# A helical minibinder against ribonuclease VapC

The target is the bacterial ribonuclease VapC: MAELYLLDTNVLVHYVRKSPRGRAVEAKYGLLSTQIIPQICIVTAGELLSLALQWNWGPVMLSRLNDLLIRLVQVPLDYPRLIDAYAAIDSWSLSRGRRMGKNDAWIAAAAAVTGARLLTTDSDFDHLDEVFLKRDRV

The starting design is a 71-residue minibinder: GRARFRRLWKRLLDLLPEDDRRALEVFEEMAREAGDDEDLRPAAAFAAAIVMRVSKDPEVKRRAEEIRRRL

Here is the predicted structure of the unmutated complex.
Amino acid sequence: MAELYLLDTNVLVHYVRKSPRGRAVEAKYGLLSTQIIPQICIVTAGELLSLALQWNWGPVMLSRLNDLLIRLVQVPLDYPRLIDAYAAIDSWSLSRGRRMGKNDAWIAAAAAVTGARLLTTDSDFDHLDEVFLKRDRV
Amino acid sequence: GRARFRRLWKRLLDLLPEDDRRALEVFEEMAREAGDDEDLRPAAAFAAAIVMRVSKDPEVKRRAEEIRRRL
């Protein structure tokens, strides 16, 4: 059964680099062939482009990055209730002793309002699981 | 439990602002689902704030505030 996924920045990096982890994620989730097009928060596109510049990616890598981004749905920051979800997630996290990176809080908010399962490579979203969103650590 | 709370959270956000009386019913259910859970109670309190900010119905706002005080 097809499921809606939202991807964090590091998952995209693995896809562009065609890393072993990227291949494992594709084998498990079929993100490039799924009937429901995967999402990213628009801040993730900005993060990926910033990393590409910092890492001095050449034409081949930049082309792969662009090809990947145009295949995804970008959730804009004015998506209904996204700002409210951001404020709640950020404030709740702080009340639980977890200071989230601001881009991570926006990414979490996007997953929460769209109902997407968040795919992430790190533990920064662990405290949110089954409170505001579902997530798989890949 | 937590999975049901998460689903109610999503539904609350989907109903606002157009269906705020139904959203209030969902929020009431969220508050009950939170129970004594130390993580869910504050999350429910923040959901109440969303209802109070977004709803244009004074009675919905008042009821959400009343429930939040019990959290």

The site on VapC includes Arg81 and the helical face from Asp84 to Arg96, a small patch from Ala112 to Gly115, and the stretch from Glu130 to Lys134. The binder meets it mainly through its first and third helices. All structures and binding outcomes here are computed, not measured.

## Along the third helix and the Glu130 edge

The first mutant changes binder valine 54 to aspartate and alanine 64 to valine. Val54 rests against target Arg81, while Ala64 lies away from the interface. With this pair, predicted association weakens. Asp54 forms a salt bridge with Arg81 but sits near target Asp84, and repulsion may outweigh the gain, though the effect of Val64 cannot be separated out.

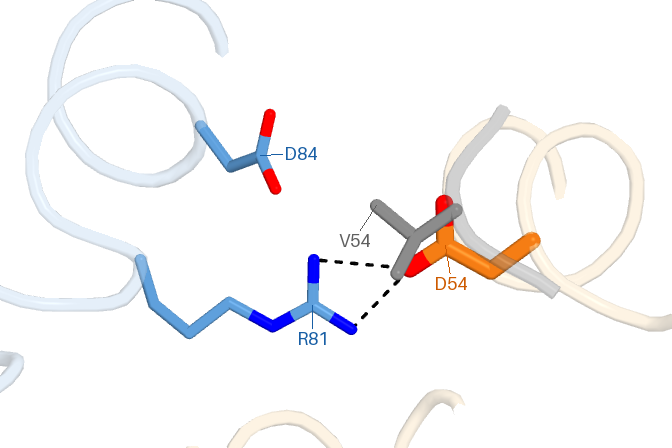
Valine 54 to aspartate beside target Arg81 and Asp84, with the old side chain gray, the new one orange and target residues blue. Throughout, dashed lines are the polar contacts of just the one model drawn; some don't hold up in repeat predictions, and the text doesn't count them.

Next is alanine 3 to serine, where the binder's first helix grazes target Glu130. Predicted binding is essentially unaffected. Serine makes the same glancing contact, and the starting design is kept.

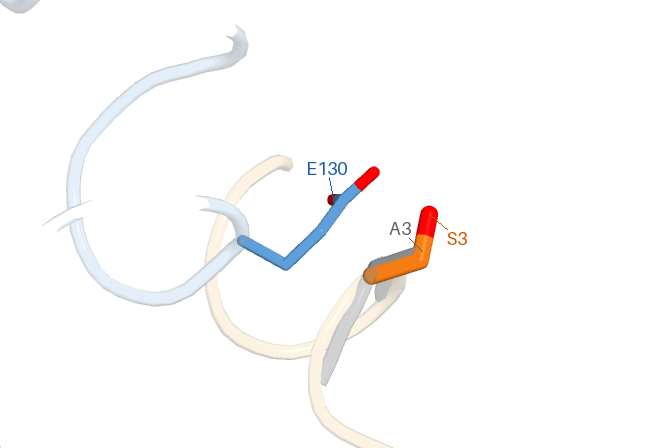
Alanine 3 to serine near target Glu130.

Binder Ala43, in the third helix, nestles against target Trp92 and Phe132. Changing alanine 43 to arginine is predicted to make binding far weaker. The complex no longer has a reliable pose, presumably because a long, charged side chain cannot fit against these rings.

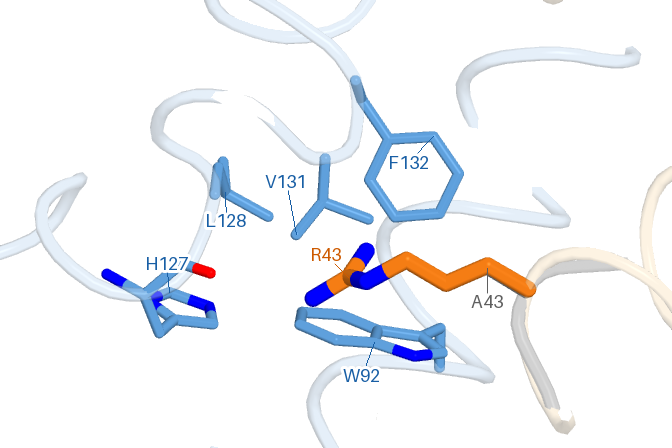
Alanine 43 to arginine, overlaid on the earlier pose, with target Trp92, His127, Leu128, Val131 and Phe132.

Its neighbor in the binder, Pro42, only brushes target Trp92 and Ser95. In the model, proline 42 to alanine increases binding, and this mutant becomes the best design so far. Ala42 touches Trp92 and Arg96 just as lightly, so contacts do not explain the gain. Removing a proline may steady the helix.

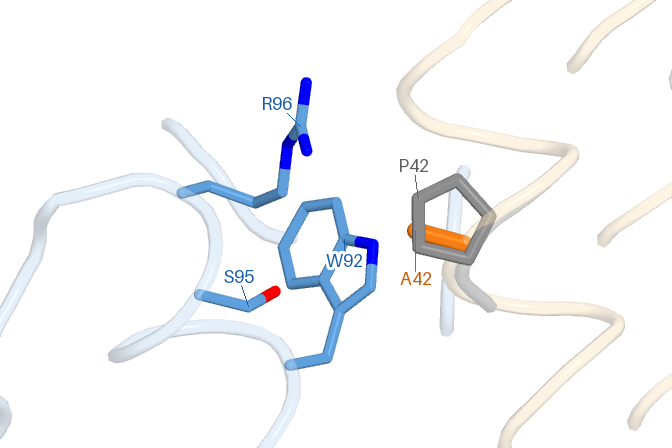
Proline 42 to alanine near target Trp92, Ser95 and Arg96.

## Around Arg81 and the Gly115 patch

Binder Lys10 lies along target Val113, Thr114 and Gly115, and Val54 leans on Arg81. With lysine 10 to valine and valine 54 to histidine, predicted association deteriorates sharply. Val10 reaches only Gly115, while His54 keeps the Arg81 contact and hydrogen-bonds to Asp84. Lost reach at position 10 is a plausible cause, but either replacement could be responsible.

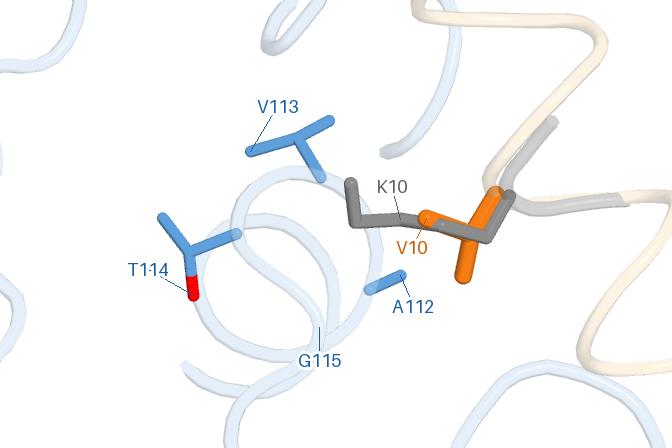
Lysine 10 to valine beside target Ala112, Val113, Thr114 and Gly115.

Now take leucine 13 to tryptophan, at another binder position touching target Arg81. Predicted binding is little changed, and the replacement is not kept. The indole spreads onto target Asp84, Ala85 and Val113, but contacts disappear elsewhere, including the backbone hydrogen bond from binder Leu16 to Arg81. Gains and losses may cancel.

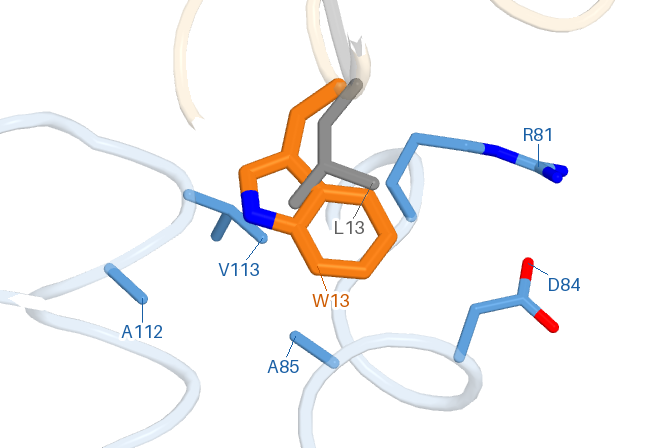
Leucine 13 to tryptophan with target Arg81, Asp84, Ala85, Ala112 and Val113.

## The Trp92 face and the Glu130 to Lys134 stretch

The next mutant combines arginine 6 to tyrosine with alanine 43 to leucine. Binder Arg6 runs along target Glu130 to Lys134 and forms a salt bridge with Glu130, while Ala43 sits against Trp92 and Phe132. This mutant is expected to bind far less well than the best design so far, and no dependable pose emerges. Crowding at position 43 would fit the earlier arginine result, though losing Arg6 may also matter.

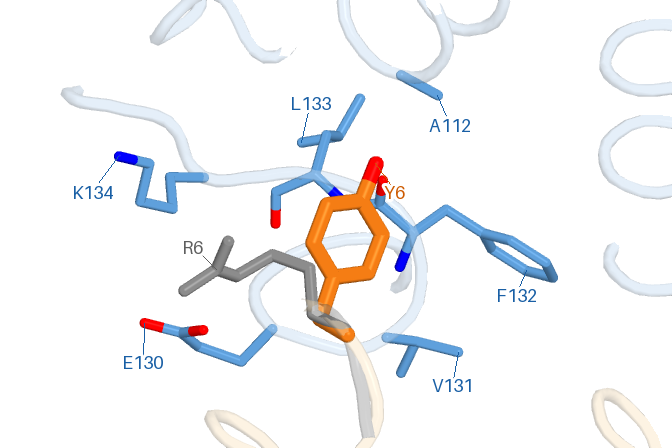
Arginine 6 to tyrosine, overlaid on the earlier pose, with target Ala112 and Glu130 to Lys134.

Alanine 3 to serine returns, now with phenylalanine 46 to glutamate. Binder Ala3 skims target Glu130, and Phe46 covers Ala88, Ser91 and Trp92. The model shows increased binding, and both replacements are carried forward. Glu46 still lies against Ala88 and Trp92 and adds a hydrogen bond to the Ser91 hydroxyl. Since Ser3 alone made little difference earlier, the glutamate is probably responsible.

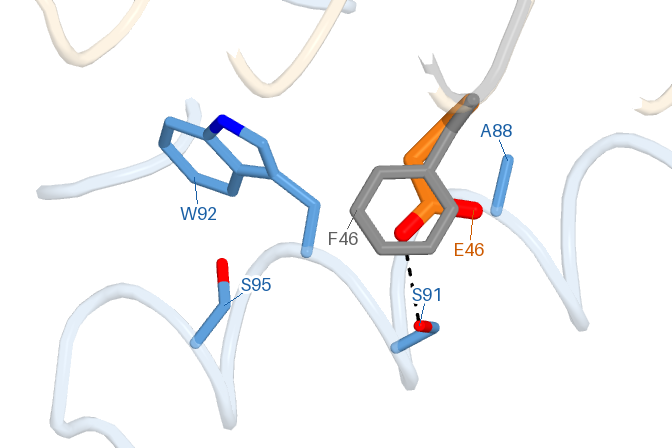
Phenylalanine 46 to glutamate with target Ala88, Ser91, Trp92 and Ser95.

Binder Arg6, with its long contact and its salt bridge to target Glu130, is then changed alone. With arginine 6 to histidine, predicted association falls. Histidine retains much of the packing but loses Val131 and the salt bridge, which suggests that length and positive charge both help here.

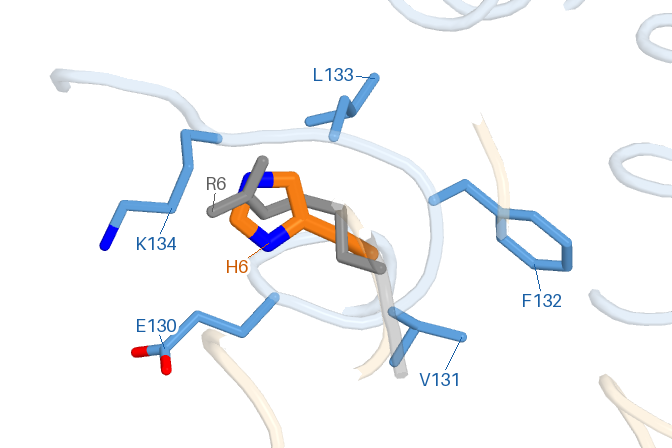
Arginine 6 to histidine along target Glu130 to Lys134.

Serine 3 to lysine alters the binder's faint contact with target Glu130. Modelled binding is unaffected, so serine stays. Lysine makes fuller contact with Glu130 but no salt bridge, and packing at this edge seems to be worth little.

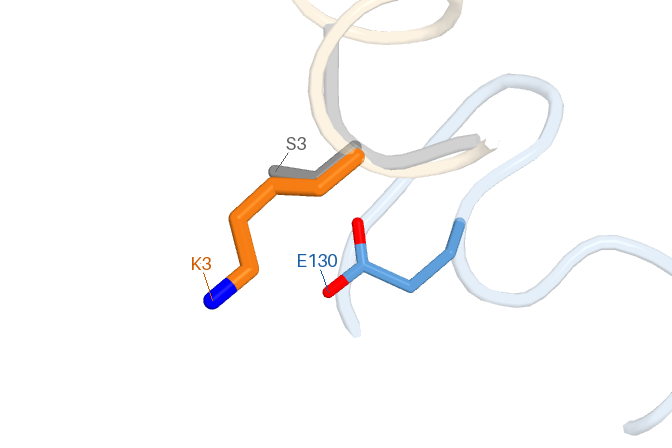
Serine 3 to lysine near target Glu130.

## The target surface under the first helix

Lysine 10 to glycine removes the binder side chain that spans target Val113 to Gly115. The mutant is predicted to bind less well than the best design so far. Gly10 makes no lasting contact, and glycine may also loosen the helix.

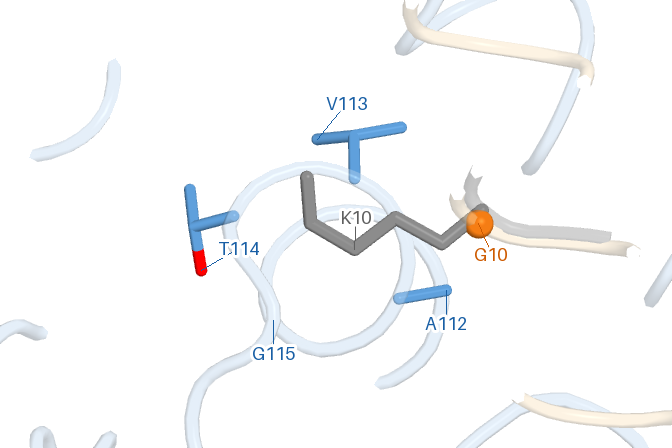
Lysine 10 to glycine beside target Ala112 to Gly115.

Binder Arg2 touches target Glu130, and Leu13 touches Arg81. In the model, arginine 2 to lysine together with leucine 13 to glutamine greatly decreases binding. Both keep their partners, and Lys2 adds Val131, although binder Asp39 loses its packing against target Trp92. The contacts hardly account for so large a drop. Position 13 may prefer a hydrophobic side chain, as leucine and tryptophan both are, but the glutamine is never tested alone.

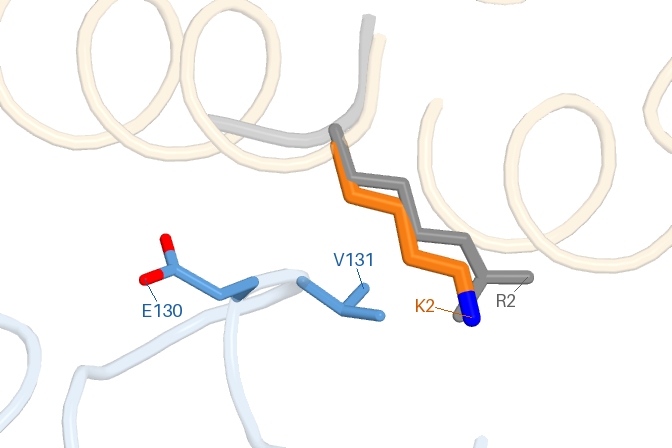
Arginine 2 to lysine near target Glu130 and Val131.

Leucine 16 to alanine and glutamate 38 to arginine affect binder residues at the margins, lightly touching target Arg81 and Arg96 respectively. Predicted association holds, and neither is kept. The new side chains remain peripheral, which probably explains why even a charge reversal near Arg96 is tolerated.

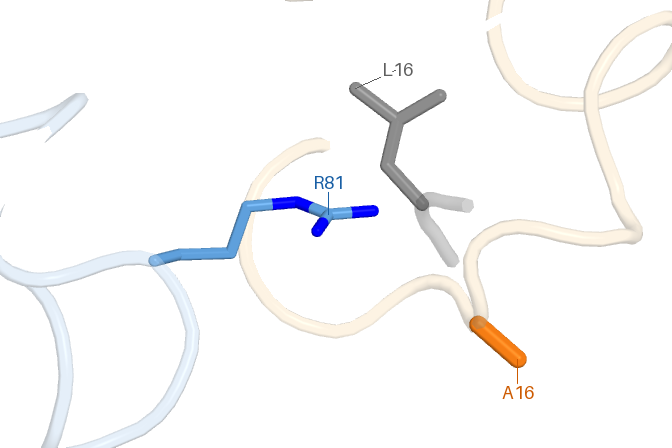
Leucine 16 to alanine near target Arg81.

Next comes tryptophan 9 to phenylalanine, where the binder's indole lies against target Ala88 and Phe132. Predicted binding is enhanced, making this the best design so far. Phe9 keeps only the Phe132 contact, but binder Arg2 and Phe5 now reach target Val131, and Leu13 reaches Val113. The smaller ring may let the whole helix settle closer.

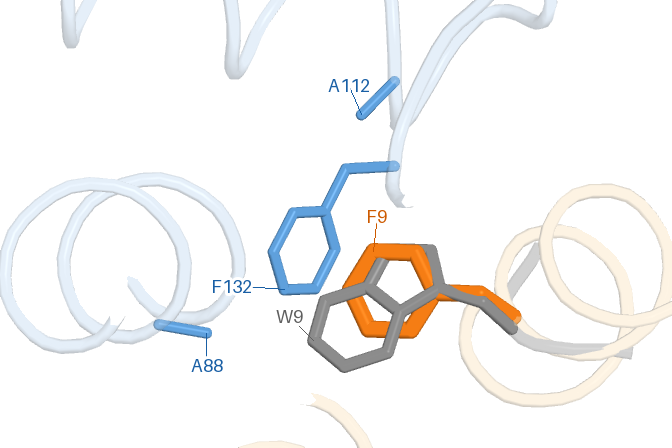
Tryptophan 9 to phenylalanine with target Ala88, Ala112 and Phe132.

Binder Arg2 now contacts both target Glu130 and Val131. The arginine 2 to asparagine mutant is expected to bind about as well as the best design so far, and it is not adopted. Asparagine keeps only Glu130, suggesting that neither the charge nor the extra reach is essential.

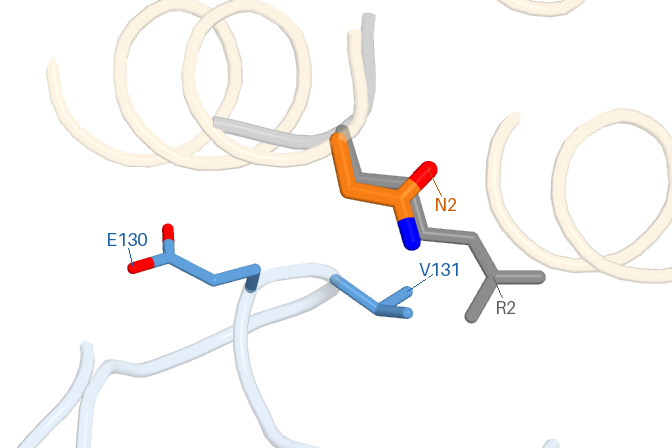
Arginine 2 to asparagine near target Glu130 and Val131.

Lysine 10 to serine returns to the binder's contact with target Val113, Thr114 and Gly115. In the model, it decreases binding. Serine merely grazes Ala112. Like valine and glycine, it seems too short to cover the patch.

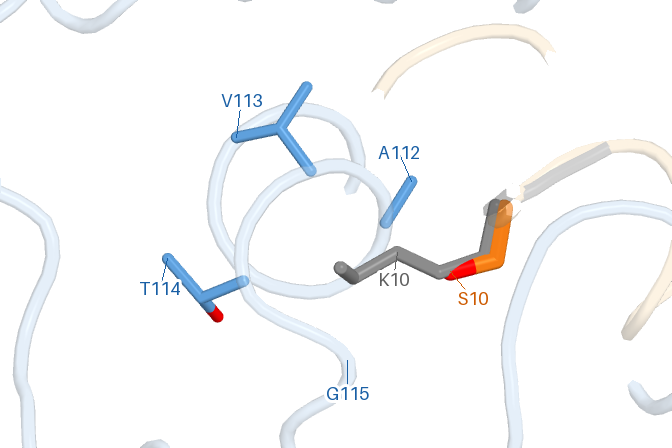
Lysine 10 to serine beside target Ala112 to Gly115.

## What VapC wants from a binder

The best design overall carries alanine 3 to serine, tryptophan 9 to phenylalanine, proline 42 to alanine and phenylalanine 46 to glutamate. It is predicted to bind far better than the starting design, with a confidently modelled interface.

Its sequence is: GRSRFRRLFKRLLDLLPEDDRRALEVFEEMAREAGDDEDLRAAAAEAAAIVMRVSKDPEVKRRAEEIRRRL

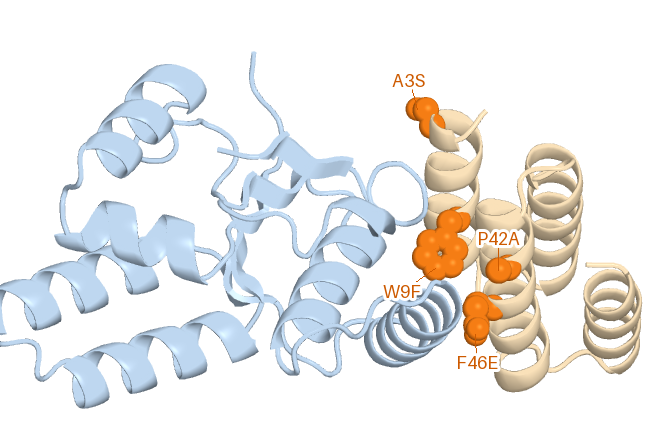
The final complex, with the target pale blue, the binder pale orange and the side chains that differ from the start as orange spheres.

On the binder's first helix, the predictions favor arginine at position 6 to pair with target Glu130 and follow the adjoining stretch, phenylalanine over tryptophan at 9 against Phe132, and a long side chain such as lysine at 10 across Val113 to Gly115. A hydrophobic residue at 13, beside Arg81, appears to be the safer choice.

On the third helix, they favor alanine over proline at 42, a small residue at 43 against target Trp92 and Phe132, and glutamate at 46 to hydrogen-bond with Ser91. Binder Asp39 and Arg53 form salt bridges with target Arg96 and Asp84, though neither is varied. Valine remains the best-supported choice at 54, where polar replacements appear only in paired mutants predicted to bind less well.

Binder positions 2, 3, 16 and 38 look tolerant. The predictions argue against bulk at 43, short side chains at 10 and giving up the salt bridge at 6. Extra contacts alone are a poor guide, since a larger residue can gain its own while the design loses others.